Side-chain substitutions in a minibinder against a Catenulispora hydrolase

The target is an HAD-IA family hydrolase from Catenulispora.

Target sequence: MPRLALFDLDDTLISSKGAFIAWIEQVVAEHGVGGDALGFLEKEHVYWTGSPDDAFRGVADYFGLSADPAELMRDYRLRMVDLLVTYPGVAEGLEALRDAGWRIGIVTNGYGDFQNTKIDAVGLRAYVDVVCVSDVEGTWKPESKIFELASDRAGAPLEGGWMVGDSLGADIAGGNGVGMHTAWLHHGRPLPSALAGDPQPEHVIEHTAEAFDLILGRP

Starting binder sequence: MFFFFFFFDYLALTGNLEEFKKEFAKIYEANIKDYEKNPDVFPESLESLKKMFDTQYKYYVGWYERR

Predicted starting complex, target first:
Amino acid sequence: MPRLALFDLDDTLISSKGAFIAWIEQVVAEHGVGGDALGFLEKEHVYWTGSPDDAFRGVADYFGLSADPAELMRDYRLRMVDLLVTYPGVAEGLEALRDAGWRIGIVTNGYGDFQNTKIDAVGLRAYVDVVCVSDVEGTWKPESKIFELASDRAGAPLEGGWMVGDSLGADIAGGNGVGMHTAWLHHGRPLPSALAGDPQPEHVIEHTAEAFDLILGRP
Amino acid sequence: MFFFFFFFDYLALTGNLEEFKKEFAKIYEANIKDYEKNPDVFPESLESLKKMFDTQYKYYVGWYERR
């Protein structure tokens, strides 16, 4: 039986935050204004805690743009797919997993057309055996069903498999709930507490490329 | 667009159940209101958006109840 490696998409295989930063840099340059996109993200919590209107209003206000937040969001949607990149080492790591006989899946909470467009735009389709998008499947991480669907379609058992992601509530809790090994890409967030009952990742990683070494058993 | 998922994990690690319910309600209401105003900026249906929020609410409340 082949073994199963499952990955989250956004901010695990592809840099969705990086695409947003790149988009801000384009918009700032086009409007002839100054500002640092990374500095903006470090200081502005509203775009992490609101709706699209809140997020894009935050951009407009911070950089002094006169554009309507909805128009900024529409512009972002049109351009972001071309600004997406995979994290360093992802293509090589996925190829190494396939060469070692692993079945590879993407399990993502998102929307079918949009998530599939991202996968195609960055060239990931060729590396994966299955893609499960929650909206298409009618089930969301951390529900066990979406992991079971990925396992069934990949023809590889969940036991002895891996779930790699950046969400404790979706990826780590989900992977733990179906008995998978887990690697959590922390993105600078606080470590979970076992005494508090938080989801516990088996491994905590700083870079996605570390997951491939863990799965392949490399030091 | 989906930036609030990052925030819910953060609240679970650093906040409390009352704070989570308050912030969740704010984010939920803002997304519904924004959907009604500008549905074309959302890649999903309203039904799918609501289902996603409901699923997340249930799982994060369960997280807090274990704490």

All structures and binding outcomes described here are computed predictions, and none has been measured.

1. F2W, in the binder's N-terminal loop, leaves predicted binding unchanged. F2 rests against target Y111, whereas the larger tryptophan finds no stable partner, and binder F3 also loses touch with target Y47. The packing at position 2 therefore seems to contribute little. The starting sequence remains the template, the best design so far and the one in which new substitutions are made.

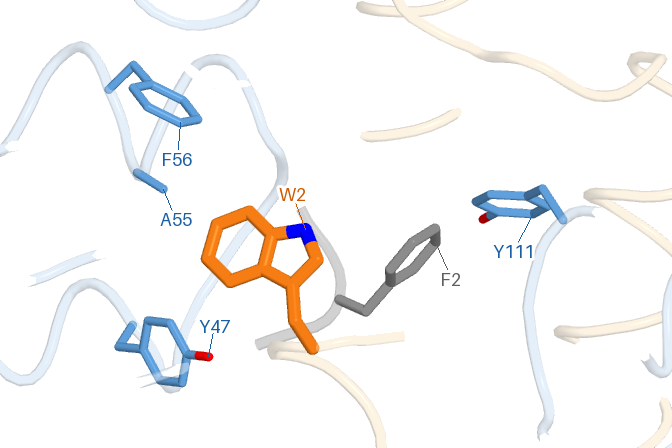
F2W near target Y47 and Y111, with the old side chain in gray, the new one in orange and target residues in blue. The close-ups each come from a single predicted structure, whose polar contacts are dashed; some don't hold up in repeat predictions, and the text doesn't count them.

2. N31F/V41L/T55S ranks about level with the template and is not retained. In helix 2, F31 gives up a hydrogen bond to the target G50 backbone and extends its packing from target S51 to P52. In the following loop, L41 keeps valine's contacts with target A70, M73 and R74 and adds a backbone hydrogen bond to R77. In helix 3, S55 trades packing against target W140 for a hydrogen bond to E143. These gains and losses may offset one another.

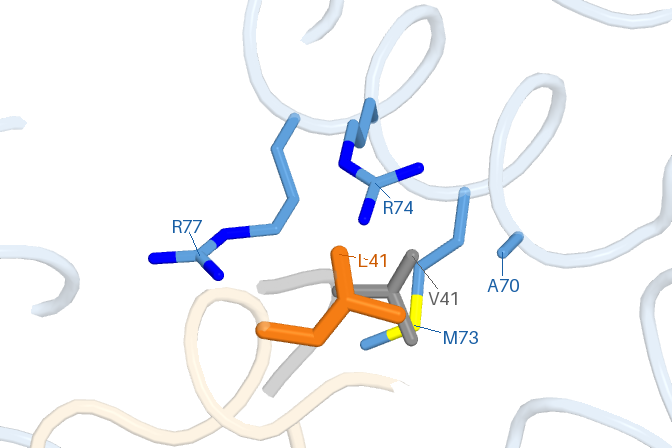
V41L beside target A70, M73, R74 and R77.

3. With D9Y, in helix 1, predicted binding is reduced. The aspartate hydrogen-bonds to target S167 and the backbone of L168 and G169, and forms a salt bridge with R189. Tyrosine holds no lasting contact, the binder shifts, and its L13 leaves target L168, P192 and D198. A compact carboxylate is well suited to accepting hydrogen bonds from backbone amides, a role that a bulky, neutral ring probably cannot fill. The template keeps D9.

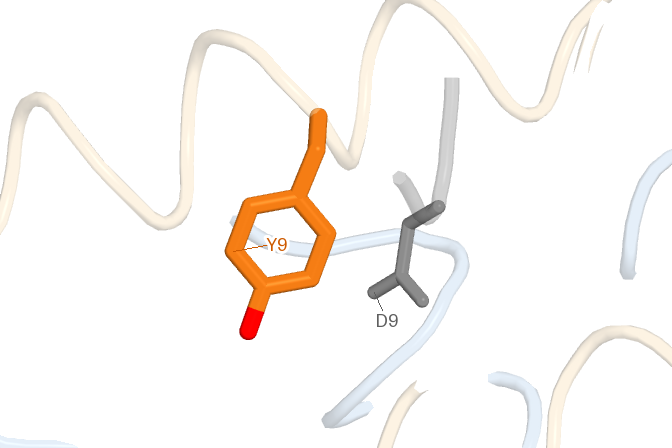
D9Y, with the previous binder superimposed on the new pose and no target residue near enough to be drawn.

4. The design carrying F7W/L13Y/W63V ranks worse and is set aside. In helix 1, W7 loses phenylalanine's packing on target T49 and only grazes Y47 and W48, while binder Y13 keeps target D198 but loses L168 and P192. In helix 3, W63 covers target L168, G169, D198 and P199 and hydrogen-bonds to D198; the much smaller valine merely brushes A196 and G197. Poorer coverage around target L168 is a plausible cause, although the substitutions cannot be judged separately.

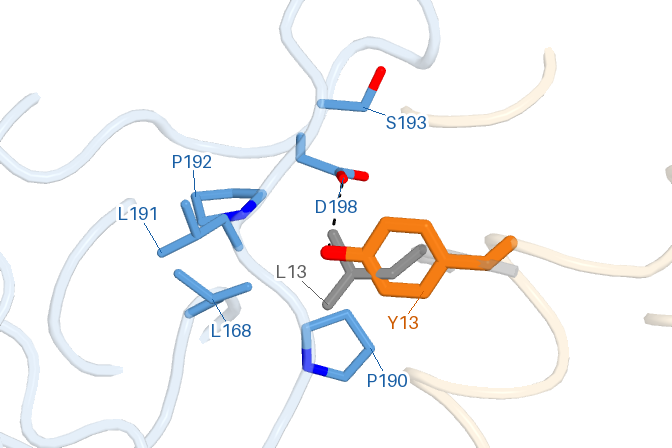
L13Y near target L168, P190, P192 and D198.

5. F6Q/D34R/Y59W reduces predicted binding. In helix 1, Q6 exchanges packing on target R189 for a hydrogen bond to D166. In helix 2, R34 turns a like-charge approach to target D53 into a salt bridge, but loses the hydrogen bond to that residue's backbone. In helix 3, W59 reaches beyond target P142 to G169, A173 and P199. Much of this looks favorable and does not explain the result, though binder L13, N31 and D40 each lose some packing. The template stands.

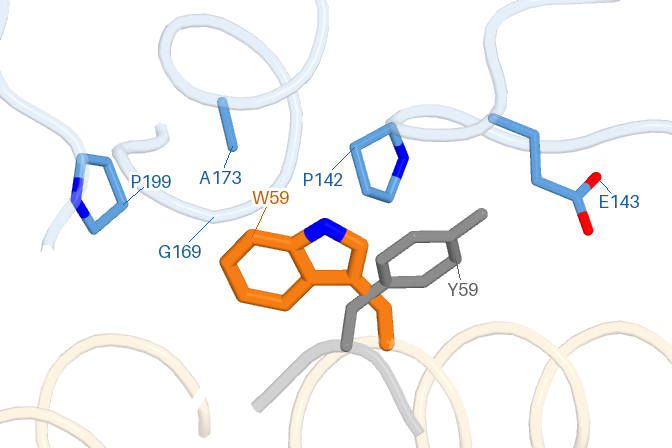
Y59W among target P142, G169, A173 and P199.

6. Predicted binding is unchanged by F2R. This loop residue leaves target Y111 for an acidic cluster, forming salt bridges with D8, D11 and D166 and lying against D10. Meanwhile binder F3 loses target Y47 and A55. The charges are complementary, but the lost packing and the cost of stripping water from charged groups may cancel the benefit. The arginine is not carried forward.

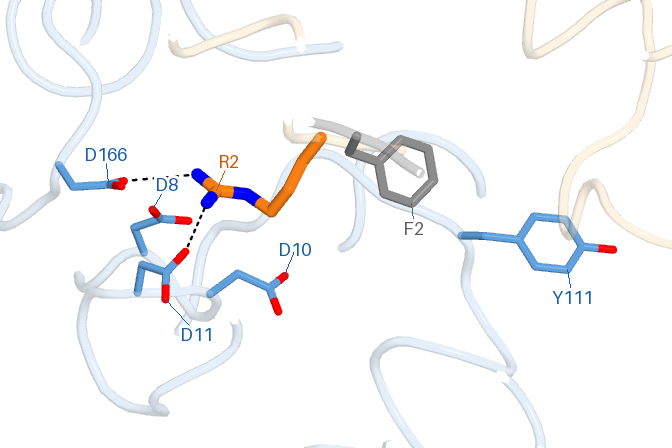
F2R with target D8, D10, D11, Y111 and D166.

7. F42Y, in the loop between helices 2 and 3, makes no appreciable difference to the ranking. Either ring sits against target P52, and the added hydroxyl finds no hydrogen-bond partner on the target. Nearby, binder N38 and D40 lose a hydrogen bond and packing, respectively, with target R74, at no evident cost. The shared ring appears sufficient here, and F42 stays.

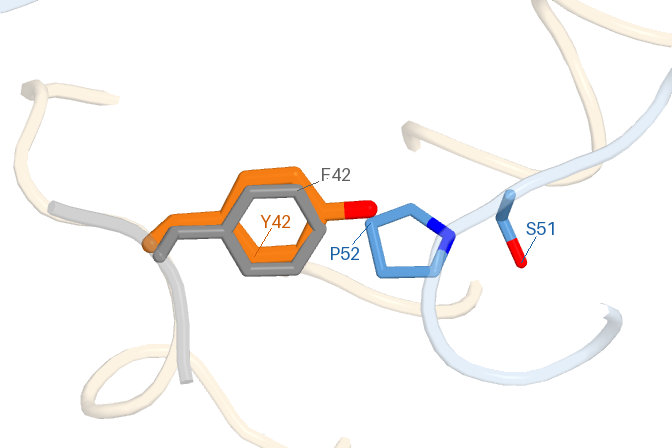
F42Y next to target S51 and P52.

8. D9A greatly reduces predicted binding and is rejected. The binder can no longer be placed reliably on the target, so no new contacts can be described. Alanine removes the helix 1 carboxylate that engages target S167, L168, G169 and R189. Because both a small and a large replacement rank worse, the likely cause is the loss of aspartate's polar interactions, rather than crowding alone.

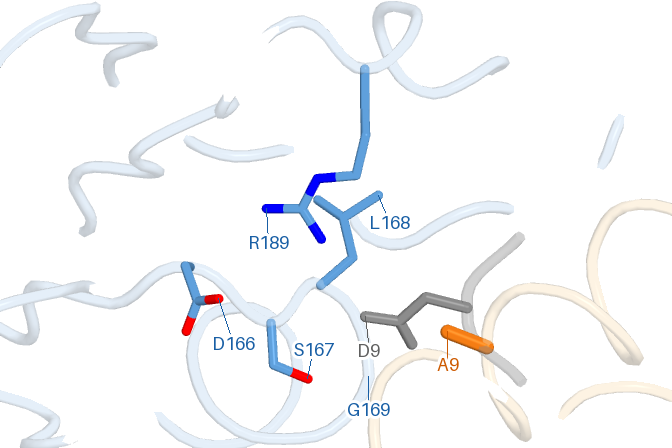
D9A with target S167, L168, G169 and R189.

9. A30M/E44H/K51R ranks below the template. In helix 2, A30 scarcely reaches the target, whereas methionine lies against its G50, S51 and D54. Loop residue H44 keeps the contact with target Y111, and R51 in helix 3 keeps that with target W140. Elsewhere, binder F3, L13 and N38 lose target Y47, D198 and A70, respectively. These losses may outweigh the added packing, but no single substitution can be blamed, and none is kept.

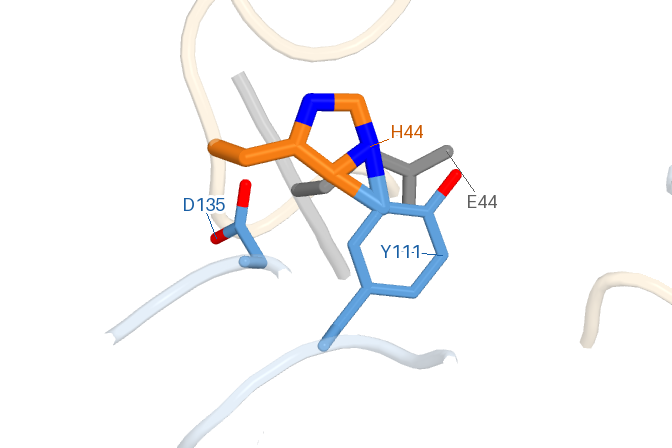
E44H near target Y111 and D135.

10. With F6V, in helix 1, predicted binding is improved. Valine touches target R189, as phenylalanine does, and binder Y10 gains packing against target P190. The smaller side chain may let the helix settle differently against this target loop, though the contacts give only a partial explanation. Some are lost, including the salt bridge from binder D9 to target R189, which suggests that D9 matters chiefly for its hydrogen bonds. This design becomes the template.

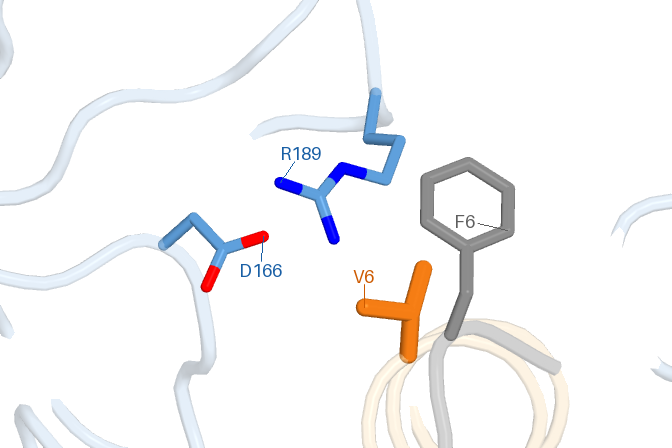
F6V beside target D166 and R189.

11. F2Y/F3M/V41T leaves predicted binding unchanged. In the new template, F2 and F3 only skim target Y47 and W48. M3, at the start of helix 1, packs against both, and Y2 gains packing and a hydrogen bond with target Y111. At loop position 41, however, the more polar threonine loosens valine's contact with target M73 and R74. A gain at one site may balance a loss at the other, and the template is retained.

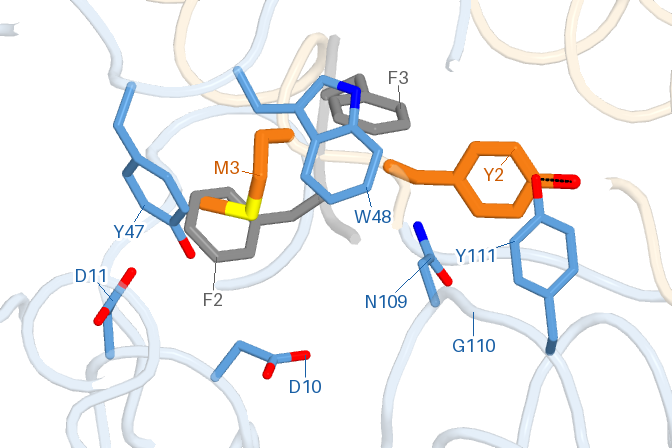
F3M and F2Y near target Y47, W48 and Y111.

12. M1D/V6F/V41L ranks about the same as the template and is not adopted. The N-terminal aspartate forms a salt bridge with target K118 but also approaches the like-charged D10. Restored F6 contacts target D166 and R189, while binder Y10 loses target P190. L41 again adds to valine's contacts, reaching target A70 and R77. Since phenylalanine alone ranks below valine at position 6, the other substitutions may together compensate for its return.

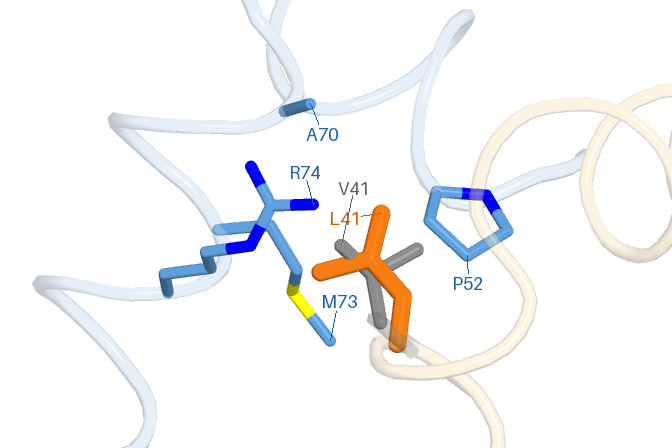
V41L with target P52, A70, M73 and R74.

13. R67Q, at the binder's C terminus, reduces predicted binding. Arginine lies against target A196 and forms a salt bridge with D198. Glutamine keeps the packing and hydrogen-bonds to the A196 backbone, but cannot supply the charge. Binder Y10 also loses target P190, while D9 and Y60 gain packing on target S167 and G169, respectively. The ion pair appears to be worth more than the neutral hydrogen bond, and R67 stays.

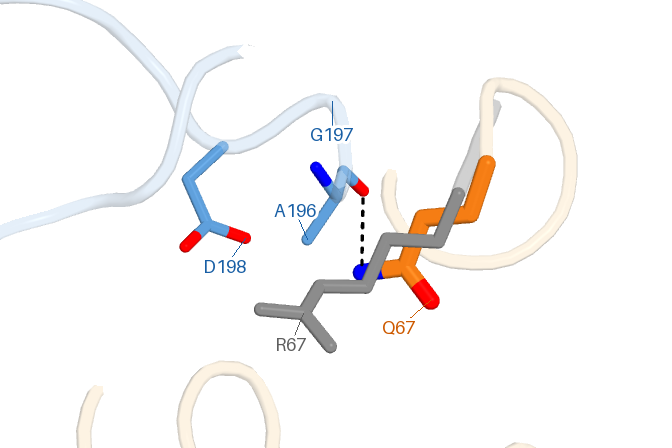
R67Q beside target A196, G197 and D198.

14. N38H, in the loop after helix 2, has no clear effect on predicted binding. Asparagine makes only glancing contact in the template, whereas histidine rests on target A70 and hydrogen-bonds to R74. Binder K51 also gains a hydrogen bond to the target G138 backbone. The new bonds may do little more than replace bonds to water, and the substitution is not kept.

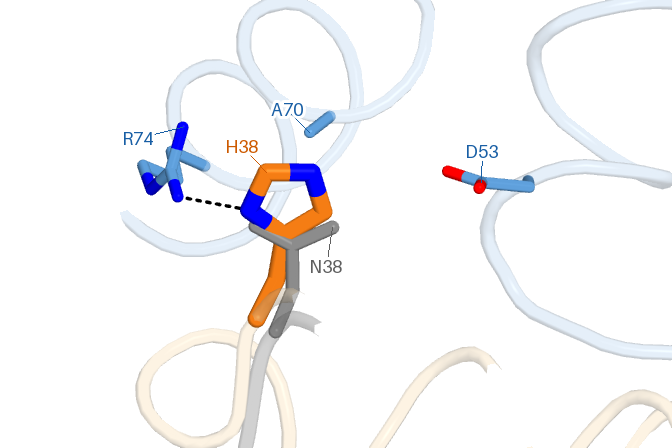
N38H near target D53, A70 and R74.

15. F4I/P43E/W63K ranks far worse and is discarded. The modelled complex is too uncertain for its contacts to be read. In the template, F4 in helix 1 lightly touches target W48 and G50, loop residue P43 meets target Y111, and W63 spans target L168, D198 and P199. Placing charges at the latter two packing sites could be costly. Both designs that replace W63 rank worse, although neither isolates its contribution.

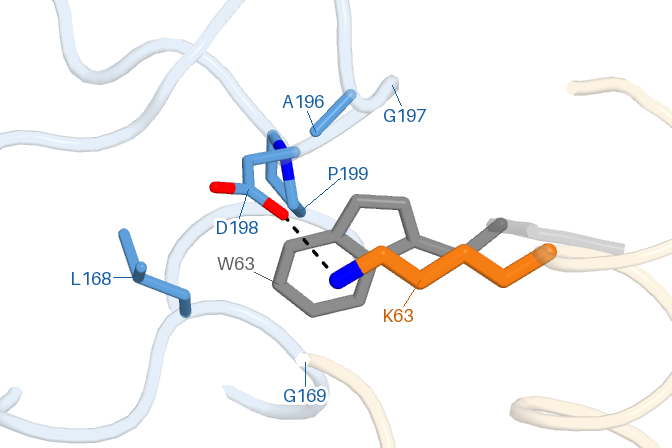
W63K with target L168, G169, D198 and P199.

16. F3P/F7Y/V41L improves predicted binding. P3 packs against target Y47 and W48, which F3 hardly reaches in the template. Proline suits the first turn of a helix, and its ring often stacks well on aromatic faces. Y7 keeps the contact with target T49, while L41 adds packing on target A70 and a backbone hydrogen bond to R77. Binder M1 and T55 also gain target Y111 and W140, respectively. V41L appears in two earlier designs that rank level, so the credit belongs to the combination, which becomes the template.

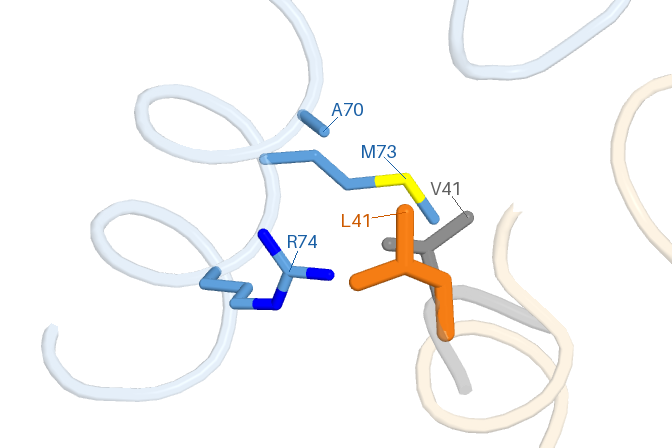
V41L against target A70, M73 and R74.

17. With F2M/P3V/V6W, predicted binding is reduced. M2 gives up phenylalanine's packing on target P52 and only brushes Y111, and binder V3 loses proline's hold on target Y47 and W48. W6 reaches target D11, D166, H187 and R189 and hydrogen-bonds to D166. Binder D9 regains its salt bridge with target R189, but L13 loses target D198. The added contacts apparently fail to make up for those lost, and the template stands.

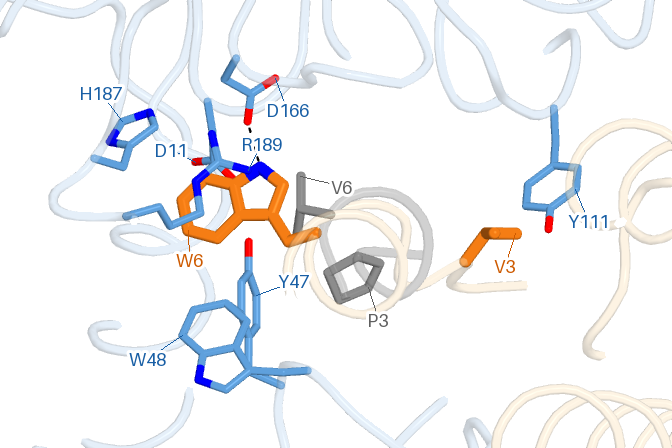
V6W and P3V with target D11, Y47, W48, D166, H187 and R189.

The best design overall is design 16, which carries F3P/F6V/F7Y/V41L. It ranks far better than the starting binder, and its interface is predicted with confidence.

Final binder sequence: MFPFFVYFDYLALTGNLEEFKKEFAKIYEANIKDYEKNPDLFPESLESLKKMFDTQYKYYVGWYERR

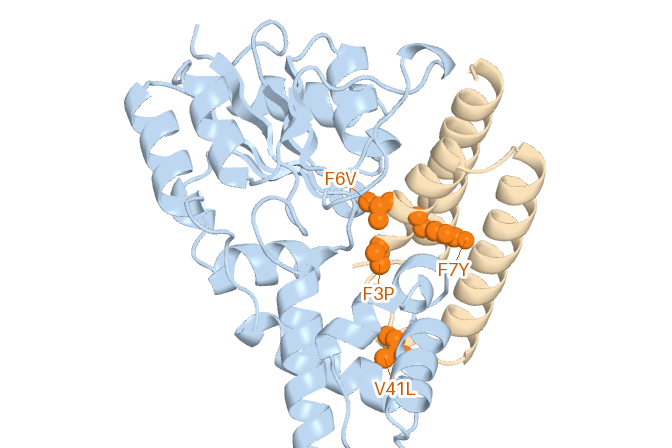
The whole final complex, with the target in pale blue, the binder in pale orange and side chains that differ from the start as orange spheres.

The predictions most clearly favor aspartate at binder position 9, where it hydrogen-bonds to target S167 and the backbone of L168 and G169. Around this anchor they favor arginine at 67, paired with target D198, and leucine at 13 and tryptophan at 63, covering target L168 and D198. The evidence for the last two comes only from combined substitutions.

At position 6, beside target R189, the small, nonpolar valine is preferred to phenylalanine. Proline at 3 against target Y47 and W48, tyrosine at 7 on T49, and leucine at 41 against A70, M73 and R74 are favored as a set. Position 2 tolerates aromatic or positively charged side chains, and position 42 accepts either phenylalanine or tyrosine against target P52.

The predictions argue against replacing binder D9 or removing the charge at 67 and, less directly, against a small or charged residue at 63 or a bulky one at 6. They also give no reason to pursue extra contacts for their own sake, since several designs with new salt bridges or hydrogen bonds rank no better, and some rank worse.